Nanobody designs against geranylgeranyl transferase type-2 subunit beta

Target, from Endopterygota (possibly a single domain): MTLSLIQRLDAINVTKAVDFVLTCMNFDGGFGSRPGSESHAGLIYCCVGTLSICKRMDALHADELAWWLCERQLPSGGLNGRPEKLPDLCYSWWVMSSLSMLNRIHWVDKNNLEQFILASQDAETGGFSDRPGNITDPFHTLFGLAGLSLLGNTSIKRVNPTYCMPQETIDRLKLEPQILHI

Starting nanobody, numbered sequentially: QVQLQESGGGLVQAGGSLRLSCTVSGRIFSRDSSGWFRQAAGKGREFVAAMRLSDDRTYHTDSVKGRFTISKDSAKNTMYLQMNSLKPEDTAVYYCAHLSTYRYGGGGVETLNWGQGTQVTVSS

Predicted structure:
């Protein structure tokens, strides 16, 4: 990501980086921390983001991965990072940014997720927490706002799903991360 | 652990209907999901529809939304795909898929199981 932002991808072996990422792919189409590790939404974002930057999104099993990611949405509207875990607001970024790069963000119930994100905002401080009623922090505040941007909230500048930066900044730098088309 | 048997495929004219069935045997948990993929000749396997068994939430690809309906019969451990207003581009091998959730300690793992497929052919 950093080398892509300064336009120095030529400084590294992109082919070997892609090959390593693909060794972390599981049969569910997701990614773990190393070969044989279980799929996790945070690592999926890192791996999908790498493939997006390196123009190798063709290597994904996009529909299988999108199905796995959509299964992270719980009845509360919130998302978990892997099966049987509690919801955490940060996955409003990591799951949704991955789905956005796959062009399958509409497979998630956007209204239910938005309600979960907004319920995680403290009315007095304005900060966001991991789930409604908990203590706010800057980590969840960033990913709450970034998640709302991906859901189309017009009060927030549009965020690029690969770089987690304003889309206008990515456009000005002429960075073209690969996004799948359906 | 889980075995899938599809049925109901065949030849149908454009505009017609078919109902696919998928009987799931083995250990089935309420946290599991079942769905359908299809593969046309010379193409990759693509998602069609799925249902989460715990809350009956459904997912459909855009090309089938409004035409295909996924349902279940929990007493028979059977998932159905009702396909209406069929088009020649719906011609494919349809695979039942089952996403099994396995619990361990403080978490879980999901595994994807496939059926053998059933041919659907839509003539013009």
């Amino acid at each position: 990501m950093t080398l892509s932002l300064i336009q120095r991808l030529d400084a590294i072996n992109v082919t070997k980086a892609v090959d390593f990422v693909l060794t972390c792919m599981n049969f569910d189409g997701g990614f773990g921390s190393r070969p044989g590790s279980e799929s996790h939404a945070g690592l999926i974002y890192c791996c999908v983001g790498t493939l997006s930057i390196c123009k190798r999104m063709d290597a994904l099993h996009a529909d299988e991965l999108a199905w796995w990611l959509c299964e992270r949405q719980l009845p509360s509207g919130g998302l978990n990072g892997r099966p049987e875990k509690l919801p955490d607001l940060c996955y409003s970024w990591w799951v949704m940014s991955s789905l956005s790069m796959l062009n399958r963000i509409h497979w998630v119930d956007k209204n239910n997720l938005e309600q979960f994100i907004l319920a995680s905002q403290d009315a007095e401080t304005g900060g966001f927490s991991d789930r409604p009623g908990n203590i706010t922090d800057p980590f969840h505040t960033l990913f709450g706002l970034a998640g709302l941007s991906l859901l189309g909230n017009t009060s927030i500048k549009r965020v690029n799903p690969t770089y987690c930066m304003p889309q206008e900044t990515i456009d000005r730098l002429k960075l073209e991360p690969q996004i799948l088309h359906i | 652990q889980v075995q899938l048997q599809e049925s109901g495929g065949g030849l149908v004219q454009a505009g017609g209907s078919l109902r696919l069935s998928c009987t799931v045997s083995g250990r089935i948990f309420s946290r599991d999901s079942s769905g359908w993929f299809r593969q046309a000749a010379g193409k990759g396997r693509e998602f069609v529809a799925a249902m989460r068994l715990s809350d009956d939430r459904t997912y459909h690809t855009d090309s089938v939304k409004g035409r295909f309906t996924i349902s279940k019969d929990s007493a028979k451990n059977t998932m159905y795909l009702q396909m209406n207003s069929l088009k020649p581009e719906d011609t494919a091998v349809y695979y039942c898929a089952h996403l099994s959730t396995y619990r361990y300690g403080g978490g879980g793992v999901e595994t994807l199981n496939w059926g053998q497929g059933t041919q659907v052919t839509v003539s013009s």

No experimental measurements were made; all structures and binding effects are computational predictions.

Mutant 1. The L53->A, R57->H, L99->V form of the binder was predicted to grip the target far more tightly than the starting design. In CDR2, H57 gave up arginine's hydrogen bond to target Q73, kept one to the W107 backbone, and both bonded to and lay against D109. Position 53 had no stable contact before or after, and V99 in CDR3 stayed on target W67 but left E71. Binder R52 and S54 settled against the target's E71 to P75 stretch. A closer CDR2 fit may explain the gain, though no replacement was isolated. This mutant became the template, the best design so far.

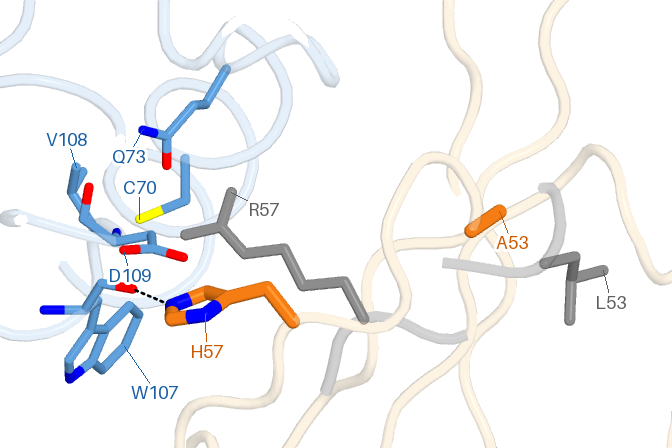
R57->H and L53->A, with old side chains in gray, new ones in orange, and target residues including Q73, W107 and D109 in blue. The close-ups each come from a single predicted structure, whose polar contacts are dashed; the text goes by what most predictions agree on, which may be fewer bonds.

Mutant 2. With G35->L, S54->T and Y104->L, predicted binding came out far weaker than for the template, which was kept. The mutant could not be placed reliably on the target. In the template, G35 in CDR1 grazed target W67, S54 rested on P75, and Y104 in CDR3 hydrogen-bonded to E38. Leucine could not make that bond, but added bulk at 35 or 54 might also have mattered.

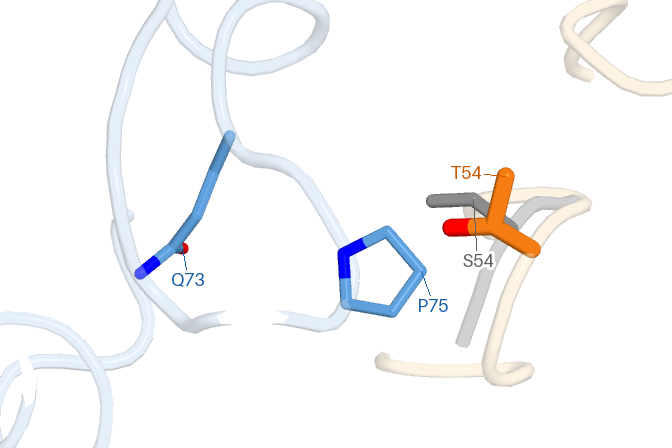
S54->T overlaid on the template's pose, beside target Q73 and P75.

Mutant 3. The mutant carrying R52->P, Y59->K and G106->S was classed as strongly affinity-reducing in the prediction, and was dropped. No dependable complex emerged. In the template's CDR2, R52 had hydrogen-bonded to target Q73 and the C70 backbone, while Y59 had covered W67, C70 and W107. Proline lacks arginine's hydrogen-bond donors and lysine lacks a ring, so both contacts were probably compromised. Serine might also have disturbed the backbone bond from G106 to target K85.

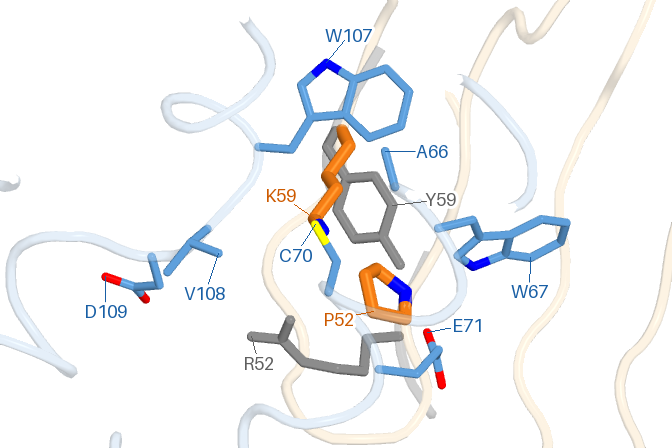
Y59->K and R52->P overlaid on the template's pose, near target W67, C70, E71 and W107.

Mutant 4. The binder was modified through G35->D, R52->K and Y104->F, and its predicted affinity fell sharply, leaving the template in place. The binding position was again uncertain. Phenylalanine lacked the hydroxyl suited to target E38, lysine offered fewer hydrogen-bond donors than arginine, and aspartate put a charge beside the ring of target W67. Any of these could have contributed.

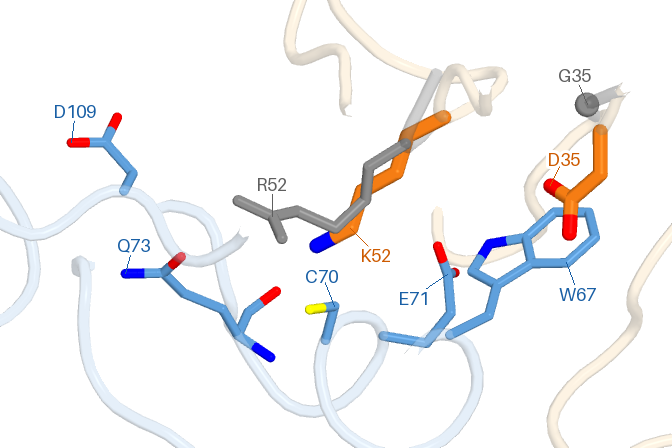
R52->K and G35->D overlaid on the template's pose, near target W67, C70, E71 and Q73.

Mutant 5. The A50->F, T101->Q, E110->N form was predicted to hold the target much less tightly and was not kept. F50 in CDR2 reached beyond target W67 to C70 and W107, but framework F47 lost its backbone bond to target D63. In CDR3, Q101 left target E84, and N110 lay against W68 instead of P83. Asparagine removed a like-charge approach to target E71, but also the salt bridge to R72. The lost polar contacts may have outweighed the extra aromatic surface.

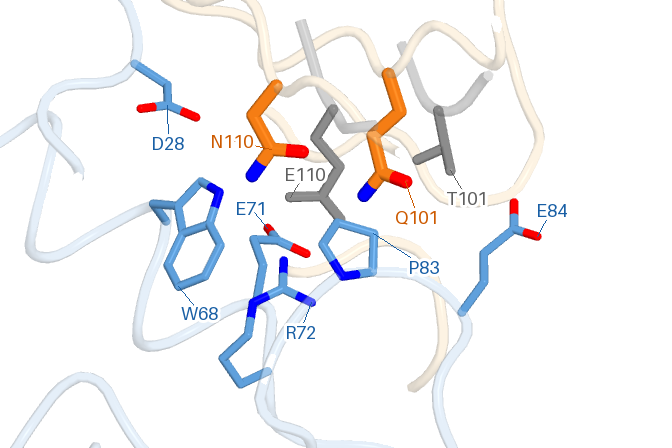
E110->N and T101->Q, with target W68, E71, R72, P83 and E84.

Mutant 6. With R52->K, Y59->V and R103->K, computed binding came out far weaker, and the template stood. K103 in CDR3 preserved the salt bridge to target E84. K52 kept a bond to Q73 but lost the one to the C70 backbone. V59 touched only W107, giving up tyrosine's contact with C70 and its hydrogen bonds to W67 and E71. The two CDR2 replacements therefore seemed the likelier cause.

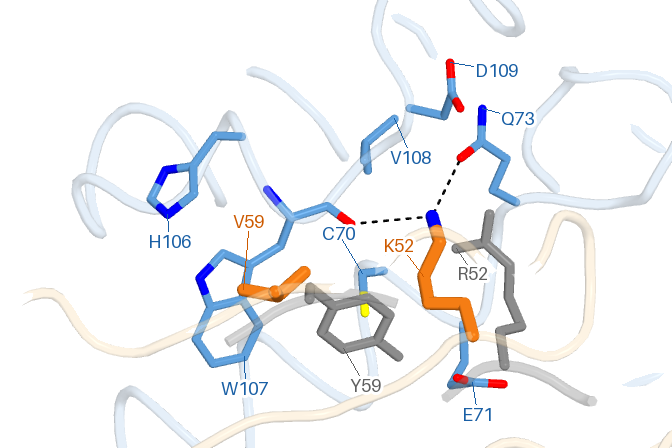
R52->K and Y59->V, with target C70, E71, Q73 and W107.

Mutant 7. The pair S33->N and S34->M in CDR1 was classed as strongly affinity-reducing by prediction and was discarded. N33 retained serine's hydrogen bond to target E71 and added side-chain contact with it, while M34, like S34, only brushed W67. These contacts did not explain the loss.

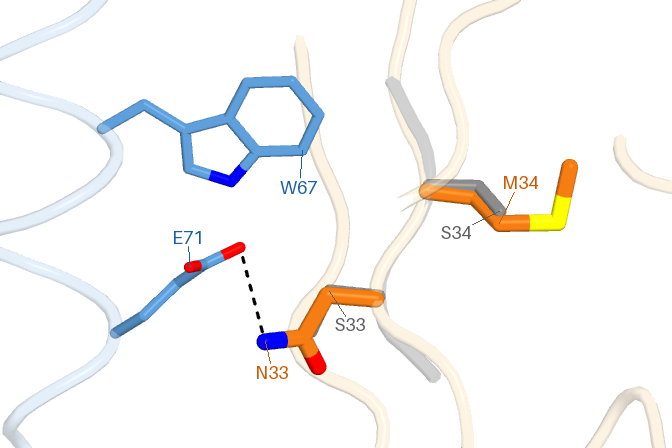
S33->N and S34->M, with target W67 and E71.

Mutant 8. Modified through R52->K and Y104->I, the binder dropped steeply in predicted affinity, so the template remained. K52 bonded to the backbone of target C70 and Q73 but no longer lay along E71 and Q73. I104 lost tyrosine's hold on target E38 altogether. Retaining a positive charge at 52 and a bulky residue at 104 was apparently not enough.

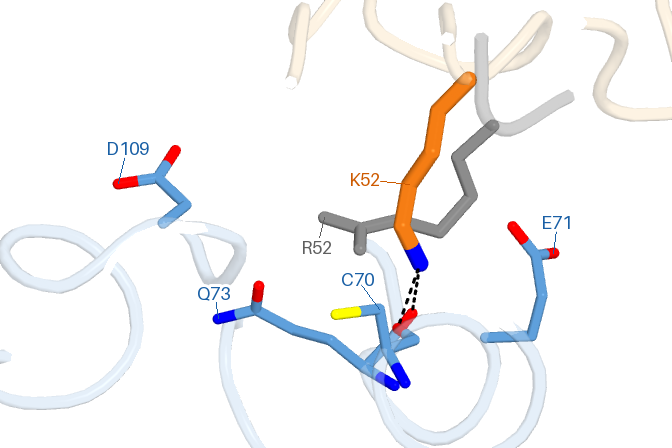
R52->K, with target C70, E71 and Q73.

Mutant 9. The G35->M, V109->L form was expected to grip the target far less tightly and was set aside. The model offered no trustworthy arrangement of the complex. Both replacements added bulk, one beside target W67 and the other where V109 in CDR3 had rested on target E38. Crowding was plausible but could not be located.

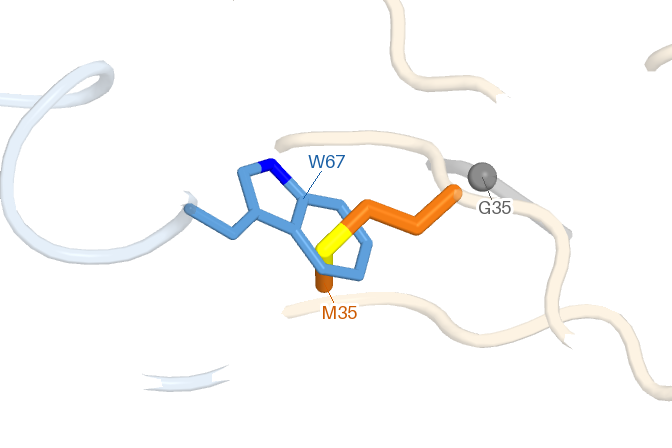
G35->M overlaid on the template's pose, beside target W67.

Mutant 10. With Y104->G and G108->E, predicted binding came out much weaker, and neither was carried forward. G104 lost target E38. Binder G108 had made a backbone-to-backbone hydrogen bond with target P83, whereas E108 lay against the similarly charged E84. The R103 salt bridge to target E84 and the G106 bond to K85 also vanished, suggesting that CDR3 had loosened from this loop.

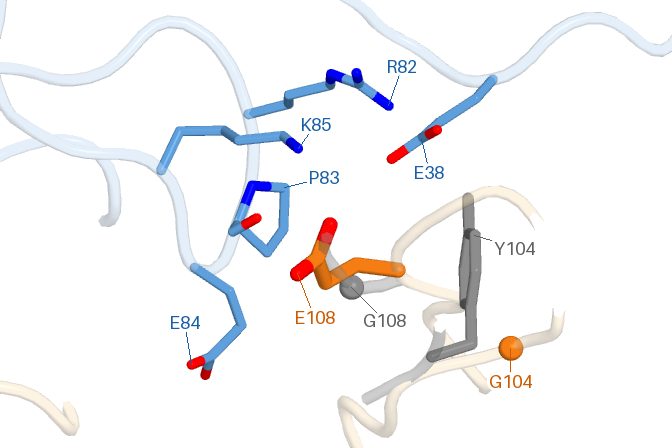
G108->E and Y104->G, with target E38, P83, E84 and K85.

Mutant 11. The combination R52->Y and Y59->R fell in the strongly affinity-reducing class of predictions, and the template was retained. No binding mode could be assigned with confidence. The exchange preserved CDR2's composition but took the arginine from target Q73 and the ring from W67, C70 and W107, so the placement of these groups probably mattered.

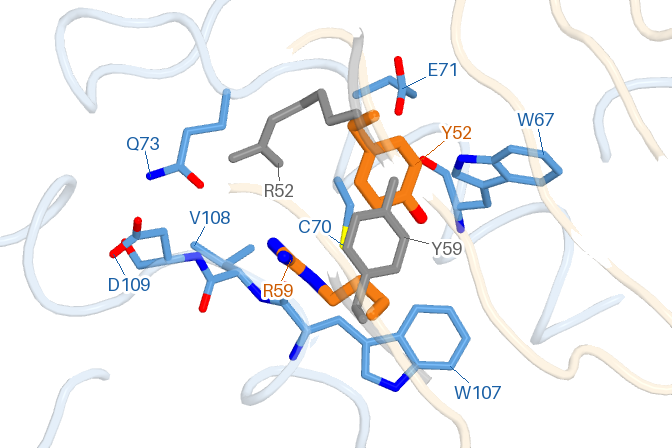
Y59->R and R52->Y overlaid on the template's pose, near target W67, C70, Q73 and W107.

Mutant 12. The binder was modified through H57->Y, V99->R and L112->I, and its predicted affinity rose. R99 kept valine's contact with target W67, extended to W68 and hydrogen-bonded to the E64 backbone. A long, positive side chain plausibly suited this helix of tryptophans and glutamates. Y57 stayed against target D109 without histidine's hydrogen bonds, and I112 in CDR3 matched leucine's contacts with E64 and W67. Binder R31 regained a salt bridge to target E84, although S33, R52 and Y59 each lost a hydrogen bond. All three replacements entered the template, their separate effects unknown.

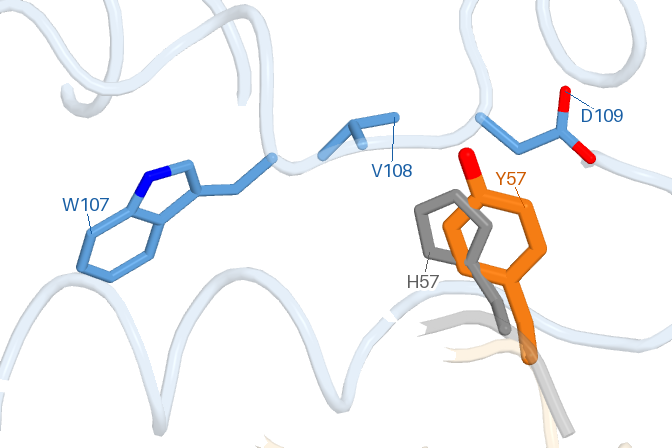
H57->Y, with target W107, V108 and D109.

Mutant 13. The S33->N, G35->P, I112->G form was predicted to grip the target about as tightly as the template, which stayed unchanged. N33 left target E71 and G112 lost E64 and W67, while P35 came into fuller contact with W67, perhaps compensating. Tolerance of N33 here cast suspicion on S34->M in mutant 7, though the backgrounds differed.

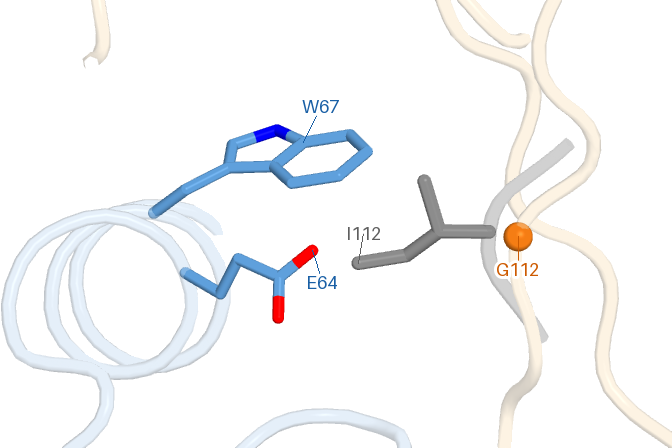
I112->G, with target E64 and W67.

Mutant 14. With R52->Y and A53->K, modelled binding came out far weaker, and the mutant was dropped. The binder sat differently on the target. Y52 touched target E71 but lost arginine's hydrogen bonds to Q73. K53 lost alanine's backbone bond to E71 and only skimmed E84. This again suggested that R52 helped to position CDR2, although K53 could share responsibility.

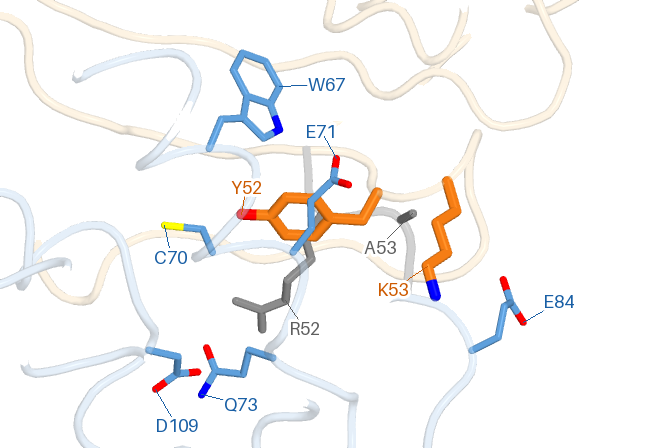
R52->Y and A53->K, with target E71, Q73 and E84.

Mutant 15. The set Y57->R, T101->S and G107->E was predicted to be strongly affinity-reducing and was not adopted. R57 stayed on target D109 and bonded to the H106 backbone, and S101 bonded to E84. E107 in CDR3 formed a salt bridge with target R82 but sat near the negative E38. That repulsion, with the loss of binder F47's bond to target D63, may have outweighed the new contacts.

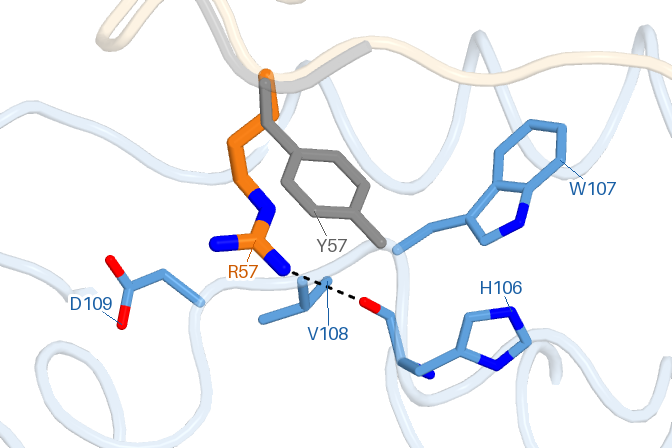
Y57->R, with the earlier binder overlaid on the new pose, near target H106, W107 and D109.

Mutant 16. Modified through M51->L and A53->G in CDR2, the binder rose in predicted affinity and became the template. Neither new residue touched the target consistently, whereas M51 had grazed target E71 and the A53 backbone had bonded to it. Nearby, hydrogen bonds returned from binder S33 to target E71, from R52 to the C70 backbone and from position 57 to the W107 backbone, although R52 lost its bond to the Q73 backbone. The benefit was probably indirect, with the loop seating its other residues better.

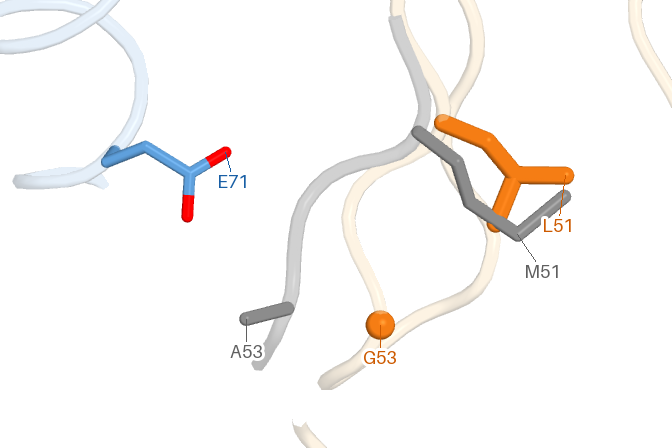
A53->G and M51->L, with target E71.

Mutant 17. The G35->I, Y59->F, G108->V form was predicted to grip the target less tightly and was not kept. F59 preserved tyrosine's contacts with target C70 and W107. I35 pressed on target W67, while framework F37 lost both W67 and E64. V108 lay against target E84 but lacked glycine's backbone bond to P83. Displacement of F37 or loss of that bond seemed likelier causes than the missing hydroxyl.

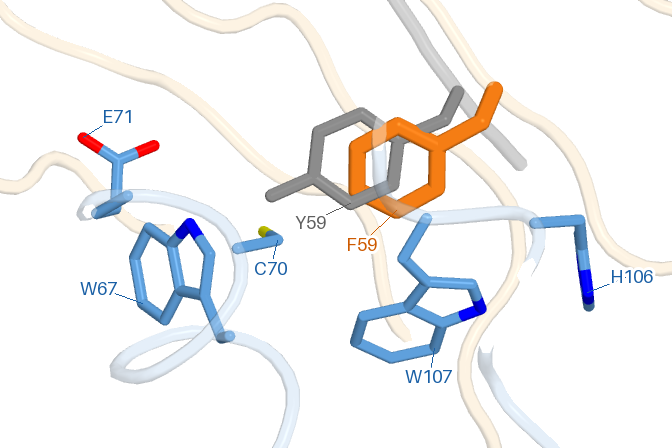
Y59->F, with target W67, C70 and W107.

The best design overall was mutant 16, with a confidently modelled interface and far stronger predicted binding than the start, from which it differed by M51->L, L53->G, R57->Y, L99->R and L112->I: QVQLQESGGGLVQAGGSLRLSCTVSGRIFSRDSSGWFRQAAGKGREFVAALRGSDDYTYHTDSVKGRFTISKDSAKNTMYLQMNSLKPEDTAVYYCAHRSTYRYGGGGVETINWGQGTQVTVSS

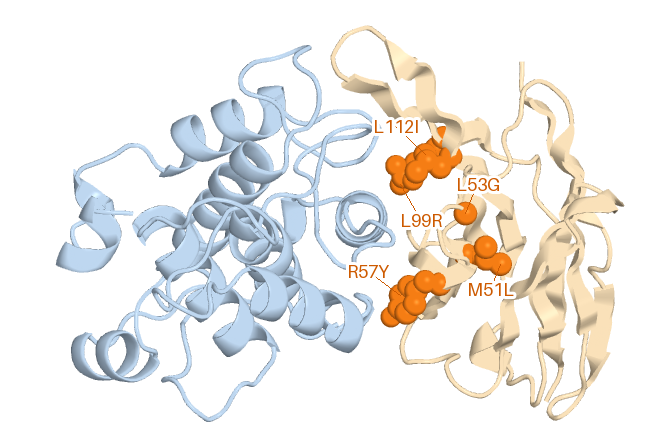
The final complex, with the target in pale blue, the binder in pale orange and side chains that differ from the start as orange spheres.

Since replacements always came in groups, preferences at single positions remained inferences. The predictions favored covering target W67 with binder F37, A50, A97, R99 and I112, with F47 holding D63 and W107. Long R99 also spanned target W68 and E71. In CDR2 they favored arginine at 52 for target C70, E71 and Q73, an aromatic ring at 59 for C70 and W107, histidine or tyrosine at 57 for the W107 to D109 stretch, and a small residue at 53.

For the target's loops, the predictions favored positive side chains at binder 31 and 103 facing E84, tyrosine at 104 facing E38, and glycines at 106 and 108, whose backbones bonded to K85 and P83. They also favored keeping glutamate at 110 for target R72. The changes to avoid, on this evidence, were replacing R52 or Y104, removing the ring at 59, adding acidic residues at 107 or 108, and putting a large or charged side chain at 35, where only proline appeared in a mutant that matched its template.